Mutating a nanobody against an AraC/XylS-type helix-turn-helix protein

The starting design was a 124-residue nanobody (VHH) set against the C-terminal part of an HTH araC/xylS-type domain-containing protein from Enterocloster clostridioformis.

Target sequence: MDELSSRFAIQLETMHNMSRLNAIQGEMVYKYSLLVQNRSTRSYSPLIQKAVDFICLNLKDDLSLSTLSDQLSVHKSYLSTLFKRETGTTLTDFVTERRISHAIYLLNTTSEPVQEIASACGIPDLSYFTKIFRRKKGMTPTQYREMIKQPF

Starting nanobody: QVQLVESVGGLVQPGDSLRLSCAASGPTTPIYAMAWFRQVPGKEREFVSHIFGGGVANYADSVEGRFTISRDSAKRTVYLQMNTLAPEDTAAYYCAASSNPYNINTSQSAYSSWGQGTLVTVSS

Co-folded model of the target and the binder:
């Protein structure tokens, strides 16, 4: 289980060059790269690790505090407090960061319209998606694609 | 590993202009962003400006309108044109580059390659 995820993550880091990823399904590759990034940064308690894993595997879905606390069978206040203590960010901010990371992956590896990418990342309102993407990355999603095509 | 070489800085008077350059050499690994940071002794290194592949640029509030970052499309080189310099701009200026398109932001942790820095002094 986690050993298989770790092996995929190591391969994904080795295959950082997008030209080498075409034999691996994009969604699976992306989900496993998120799992590697989350685990390589710090050790979380079992509850918070479950929450992080659930978020990263279900980015398109409802990831509200209510949904996560129900899914994990814990009180909202306990989850909210522990999540912020261990991750350093609120649940909402963490979910947003992960959704933007997924959008970056899709922008880099597909030609899908930005509106479709926004929907696939759980942020279907294109105007809102563009606003938060620009705030987080200093450029629009369309500009991000131009960056990839014109490296220095 | 990509190597970054900054131009020589200088000693200038308030109100003067100065242009810094930074050239990347070494492996042909794609570079997706190049940036300038600066550091005053005893303070944290702070973001000044970055420019992405494709030409989009962003600036720290303290320099916007006075500084301009640009790229040479024929070379792996970035420039920082610094106008209307003030004593507060005195710092060591560092060039930085990122080859990771997935981690793009204004934090110094987003940049994997760094120059040795060049001193800019604006006399008081």
């Amino acid at each position: 289980m986690d050993e298989l995820s770790s092996r995929f993550a190591i391969q994904l880091e080795t295959m950082h060059n997008m030209s080498r990823l075409n034999a691996i399904q994009g969604e699976m590759v992306y989900k496993y790269s998120l799992l590697v990034q989350n685990r390589s940064t710090r050790s979380y308690s079992p509850l918070i690790q479950k929450a992080v894993d659930f978020i990263c595997l279900n980015l398109k879905d409802d990831l509200s505090l209510s949904t996560l606390s129900d899914q994990l069978s814990v009180h909202k206040s306990y989850l909210s407090t522990l999540f912020k203590r261990e991750t350093g960010t609120t649940l909402t901010d963490f979910v947003t960061e992960r959704r933007i990371s997924h959008a970056i992956y899709l922008l880099n590896t597909t030609s899908e319209p930005v509106q479709e990418i926004a929907s696939a990342c759980g942020i279907p309102d294109l105007s809102y998606f563009t606003k938060i993407f620009r705030r987080k990355k200093g450029m629009t999603p369309t500009q991000y694609r131009e960056m990839i095509k014109q490296p220095f | 590993q990509v190597q970054l070489v900054e131009s020589v800085g200088g000693l200038v008077q308030p109100g003067d202009s100065l242009r810094l350059s930074c050239a990347a050499s070494g492996p042909t690994t794609p570079i997706y962003a190049m940036a300038w940071f600066r550091q005053v002794p005893g303070k944290e290194r702070e973001f000044v400006s970055h420019i992405f592949g494709g030409g989009v640029a962003n600036y720290a509030d303290s320099v916007e309108g006075r500084f301009t970052i640009s790229r040479d499309s024929a070379k792996r080189t970035v420039y920082l044109q610094m106008n209307t310099l003030a004593p507060e701009d005195t710092a060591a200026y560092y060039c930085a580059a990122s080859s990771n398109p997935y981690n793009i932001n204004t934090s110094q942790s987003a940049y994997s390659s760094w120059g040795q820095g060049t001193l800019v002094t604006v006399s008081s």

Residues are numbered sequentially along each chain, not by an antibody scheme. All structures and changes in binding described here came from computation, not experiment.

The target's last residue, Phe152, lay among Ile31, Met34, Ile51, Arg71 and Arg76 of the nanobody. CDR1 also covered the target's Met147, Ile148 and Pro151, while CDR2 reached Gly138, Met139 and Gln143. CDR3 met the target's helical residues Ile104, Tyr105 and Asn108 and hydrogen-bonded through its backbone to Lys137 and Tyr144. This design was the first running best.

1. F52M replaced the CDR2 phenylalanine that rested on the target's Met139 and Met147. Predicted binding was greatly reduced, and the variant could not be placed reliably. Methionine is hydrophobic too, but a flexible chain probably supports two other methionines less well than a flat, rigid ring does.

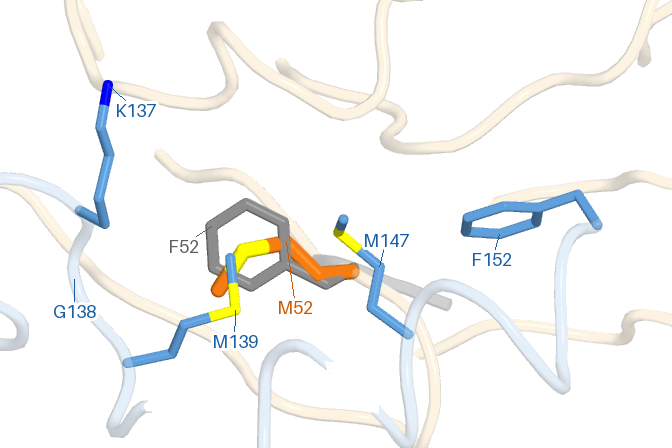
F52M laid onto the earlier pose near target Met139 and Met147, with the old side chain gray, the new one orange and target residues blue. Here and below, any dashes link polar atoms that lie close in one sampled model; the text goes by what most predictions agree on, which may be fewer bonds.

2. Y102N changed the CDR3 tyrosine that lay against the target's Ile104, Tyr105 and Asn108 and hydrogen-bonded to Asn108. Predicted binding was reduced. Asparagine kept the Ile104 contact and the Asn108 bond, adding a bond to Tyr144 and a backbone bond to Lys137. These apparently did not repay the lost packing against Tyr105 and Asn108.

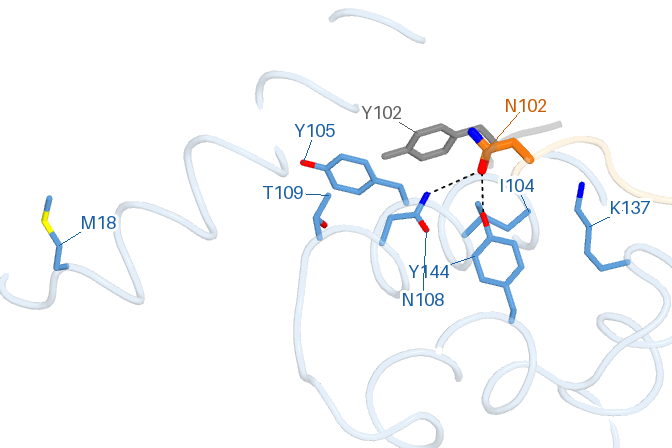
Y102N with target Ile104, Tyr105, Asn108, Lys137 and Tyr144.

3. Y32H altered the CDR1 tyrosine covering the target's Met147, Ile148 and Pro151. The result was a large reduction in predicted binding, with no dependable pose. A smaller, more polar ring is likely a poor cover for three nonpolar side chains.

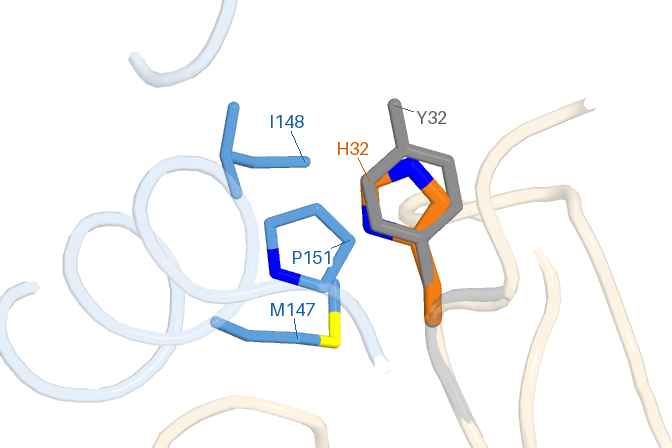
Y32H laid onto the earlier pose beside target Met147, Ile148 and Pro151.

4. F52H returned to the phenylalanine on the target's Met139 and Met147. Predicted binding was again sharply reduced, and the pose was uncertain. A ring alone was not enough, perhaps because histidine's nitrogens want polar partners that methionines hardly offer.

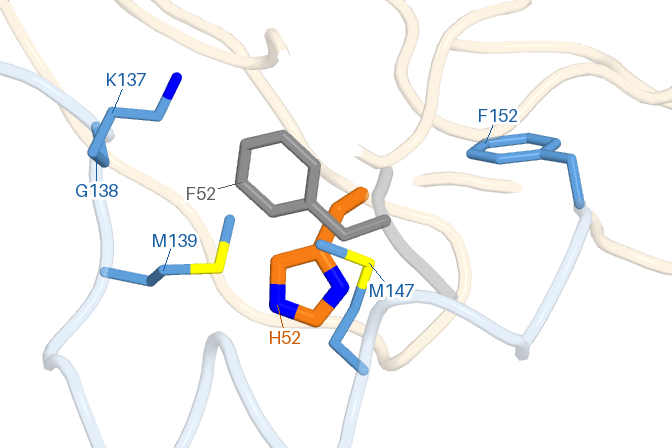
F52H near target Met139 and Met147.

5. Y102H put histidine in place of the tyrosine on the target's Ile104, Tyr105 and Asn108. This reduced predicted binding. Histidine made only a backbone hydrogen bond to Lys137. As with asparagine, the shorter side chain seemed unable to cover the helix as tyrosine had.

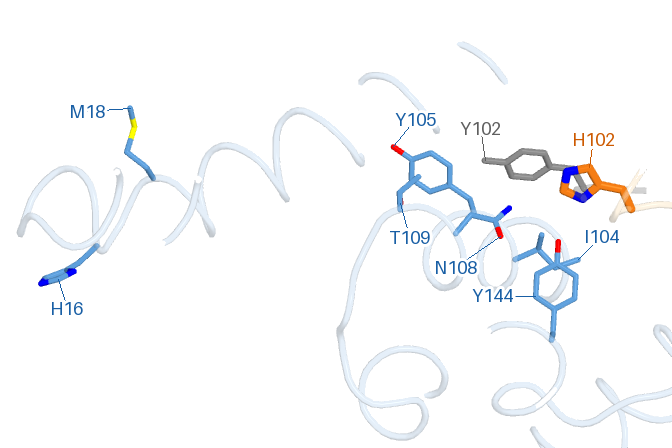
Y102H with target Ile104, Tyr105 and Asn108.

6. F52V set a small, branched residue where phenylalanine met the target's Met139 and Met147. Predicted binding was reduced, though less than with methionine or histidine. Valine still touched both methionines, and the nanobody's Val78 gained a contact with the target's Phe152. A rigid hydrocarbon may preserve the arrangement while burying less surface than phenylalanine.

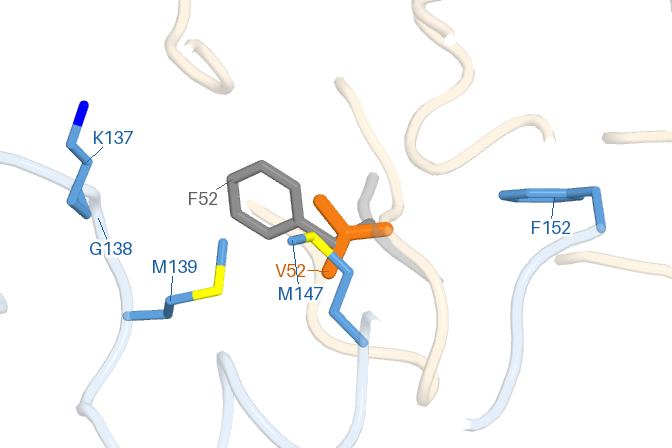
F52V against target Met139 and Met147.

7. M34S shortened a CDR1 methionine that touched the target's Phe152. The variant showed reduced predicted binding and no trustworthy pose. Small, polar serine probably removed part of the nonpolar seat for that terminal ring.

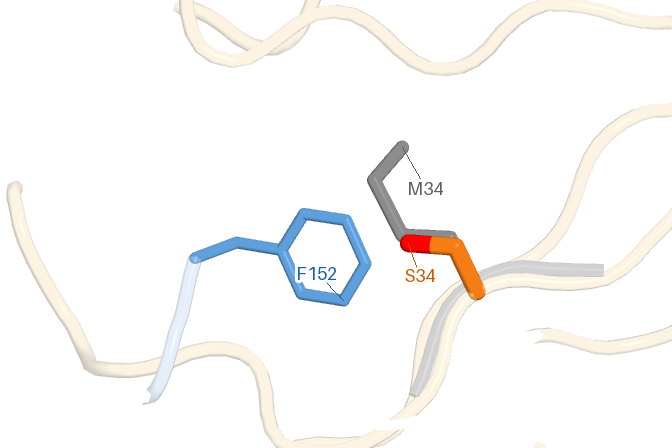
M34S laid onto the earlier pose near target Phe152.

8. G53F added a ring at a CDR2 glycine that only grazed the target's Glu146, Met147, Gln150 and Phe152. Predicted binding was heavily reduced, and no convincing arrangement emerged. There may be no room so close to the target's tail, or the loop may need glycine's backbone freedom.

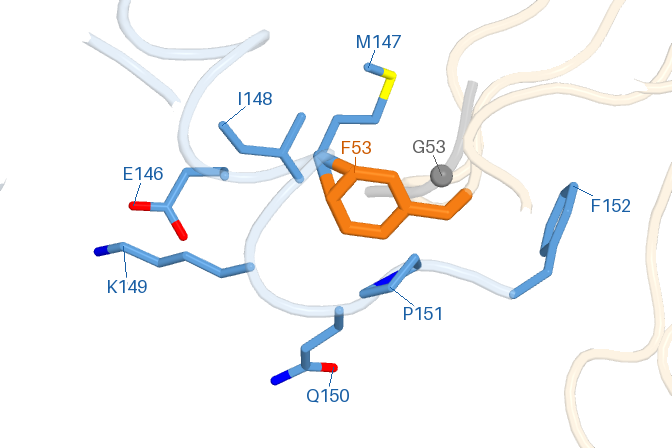
G53F near target Glu146, Met147, Gln150 and Phe152.

9. N100S changed a CDR3 asparagine with no consistent target contact. Predicted binding was reduced. Serine made no lasting contact either, but the backbone hydrogen bond between the nanobody's Gly54 and the target's Gln150 disappeared. The effect was presumably indirect, perhaps through loop shape.

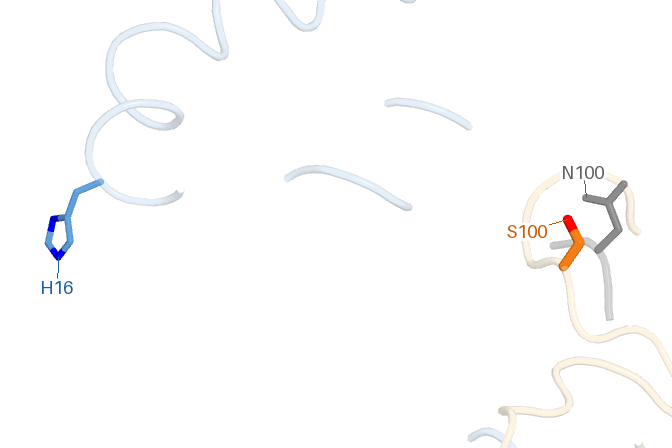
N100S with target His16.

10. V56Q replaced the CDR2 valine lying against the target's Gln143. A large reduction in predicted binding followed, and the pose became unreliable. Although its neighbor is polar, valine may serve as a compact nonpolar support, a role that long, flexible glutamine fills poorly.

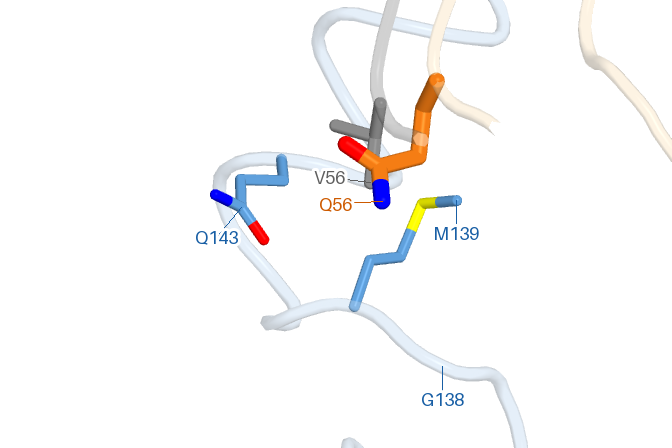
V56Q near target Gly138, Met139 and Gln143.

11. P30E exchanged the CDR1 proline that met the target's Pro151. Predicted binding was reduced. The nanobody took a different pose, in which glutamate had no stable partner. Proline probably supplied both a nonpolar contact and a stiffer loop.

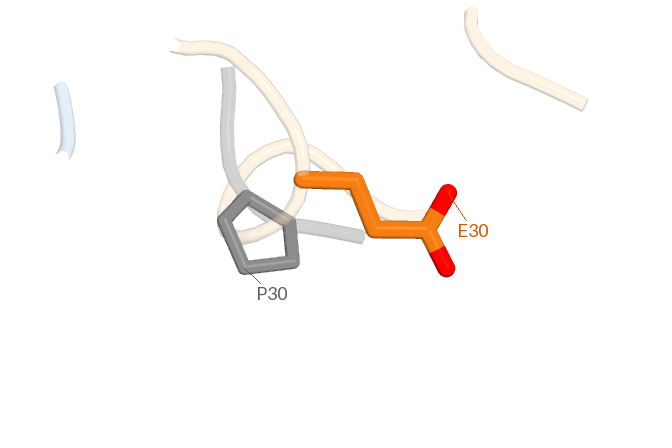
P30E with the old binder laid onto the new pose and no target residue close enough to draw.

12. T106F enlarged a CDR3 threonine that had no regular contact with the target. Predicted binding improved, and this variant became the running best. The ring settled on the target's Gly138, while the nanobody's Arg76 lost touch with Phe152. Glycine leaves the backbone exposed, so the gain plausibly came from covering that flat surface.

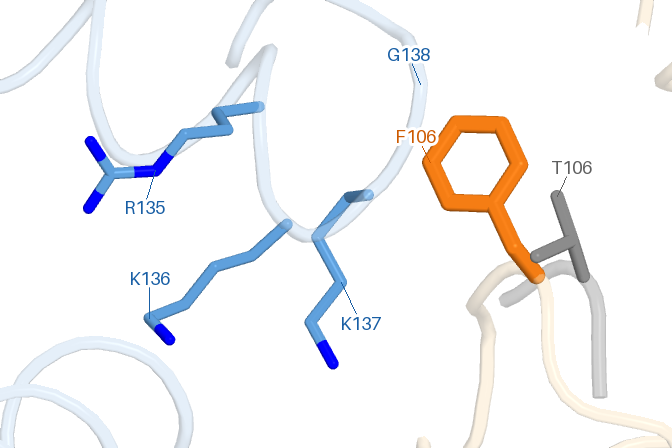
T106F with target Arg135, Lys136, Lys137 and Gly138.

13. T29I, made on the T106F design, changed a CDR1 threonine lacking any persistent target contact. Predicted binding was essentially unchanged, and the mutation was not kept. Isoleucine found no partner either, so its extra hydrophobic surface probably went unused.

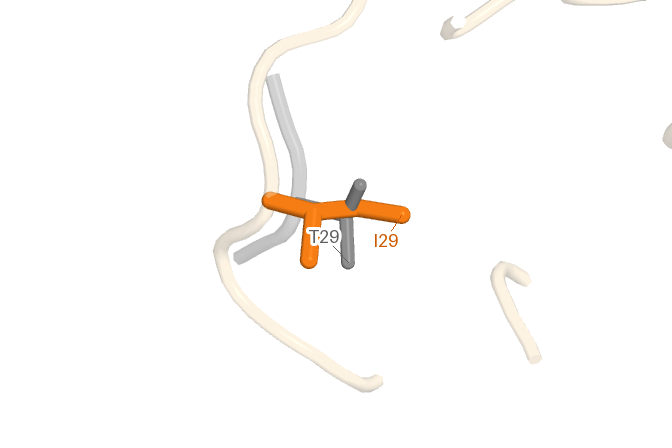
T29I, with no target residue close enough to draw.

14. P101G removed the CDR3 proline that touched the target's Ile148 and hydrogen-bonded through its backbone to Tyr144. Against the running best, predicted binding was reduced. Glycine kept the bond but lost the Ile148 contact, and it may also have loosened the loop.

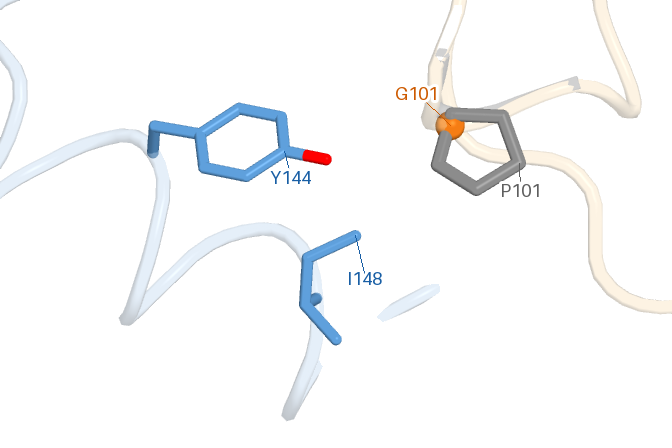
P101G near target Tyr144 and Ile148, with the old binder laid onto the new pose.

15. N105G removed a CDR3 side chain that just brushed the target's Lys136. This improved predicted binding, making the variant, which also carried T106F, the running best. Glycine only skimmed Lys136 and Lys137, but the nanobody's neighboring Ile104 gained packing against the target's Tyr144. A freer backbone may have let the loop settle more closely.

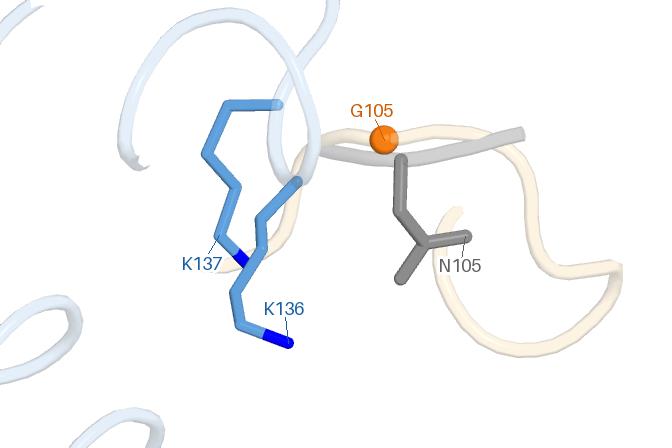
N105G beside target Lys136 and Lys137.

16. I104V trimmed the nanobody's CDR3 isoleucine, which lay against the target's Lys137 and Tyr144 and made a backbone hydrogen bond to Lys137. Predicted binding stayed about the same, so the running best stood. Valine kept these interactions and also touched Met139 and Met147. Either branched residue seemed to fit, and the added contacts brought no clear gain.

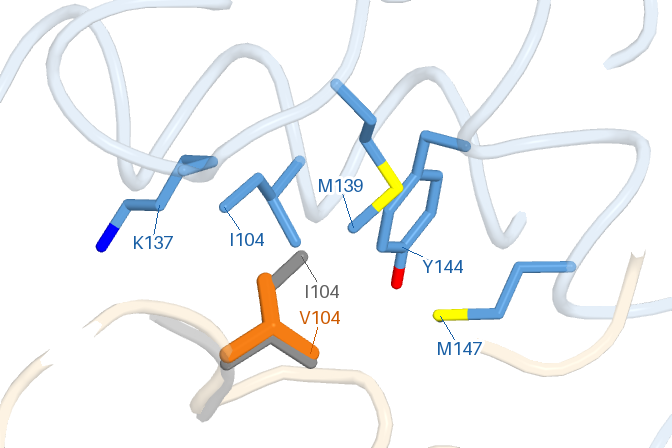
I104V with target Lys137, Met139, Tyr144 and Met147.

The best design overall carried T106F and N105G. Its predicted binding was greatly improved over the start, and its interface was modelled with confidence, with Phe106 now lying on the target's Lys136 as well as Gly138.

Final nanobody: QVQLVESVGGLVQPGDSLRLSCAASGPTTPIYAMAWFRQVPGKEREFVSHIFGGGVANYADSVEGRFTISRDSAKRTVYLQMNTLAPEDTAAYYCAASSNPYNIGFSQSAYSSWGQGTLVTVSS

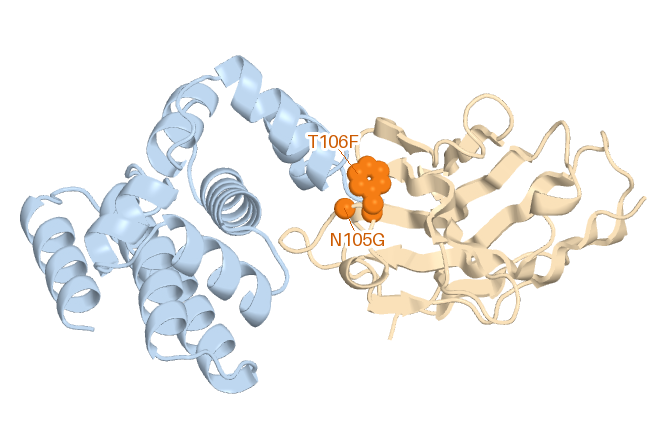
The final complex, with the target pale blue, the binder pale orange and side chains that differ from the start as orange spheres.

For this target, the predictions favored broad nonpolar packing, with three aromatics retained in the binder: Tyr32 over the target's Met147, Ile148 and Pro151, Phe52 on its two methionines, and Tyr102 against its Tyr105 and Asn108. Around these, they favored binder Met34 at the target's Phe152, compact Val56 at Gln143, and prolines 30 and 101 against Pro151 and Ile148. The gains came in CDR3, from phenylalanine at 106 over the target's Gly138 and glycine at 105, while position 104 accepted isoleucine or valine. The predictions argued against smaller or more polar replacements for the three aromatics, even when hydrogen bonds were added, and against polar residues at binder positions 30, 34 and 56. They also disfavored a bulky side chain at Gly53 and serine in place of Asn100, although that asparagine made no steady contact itself.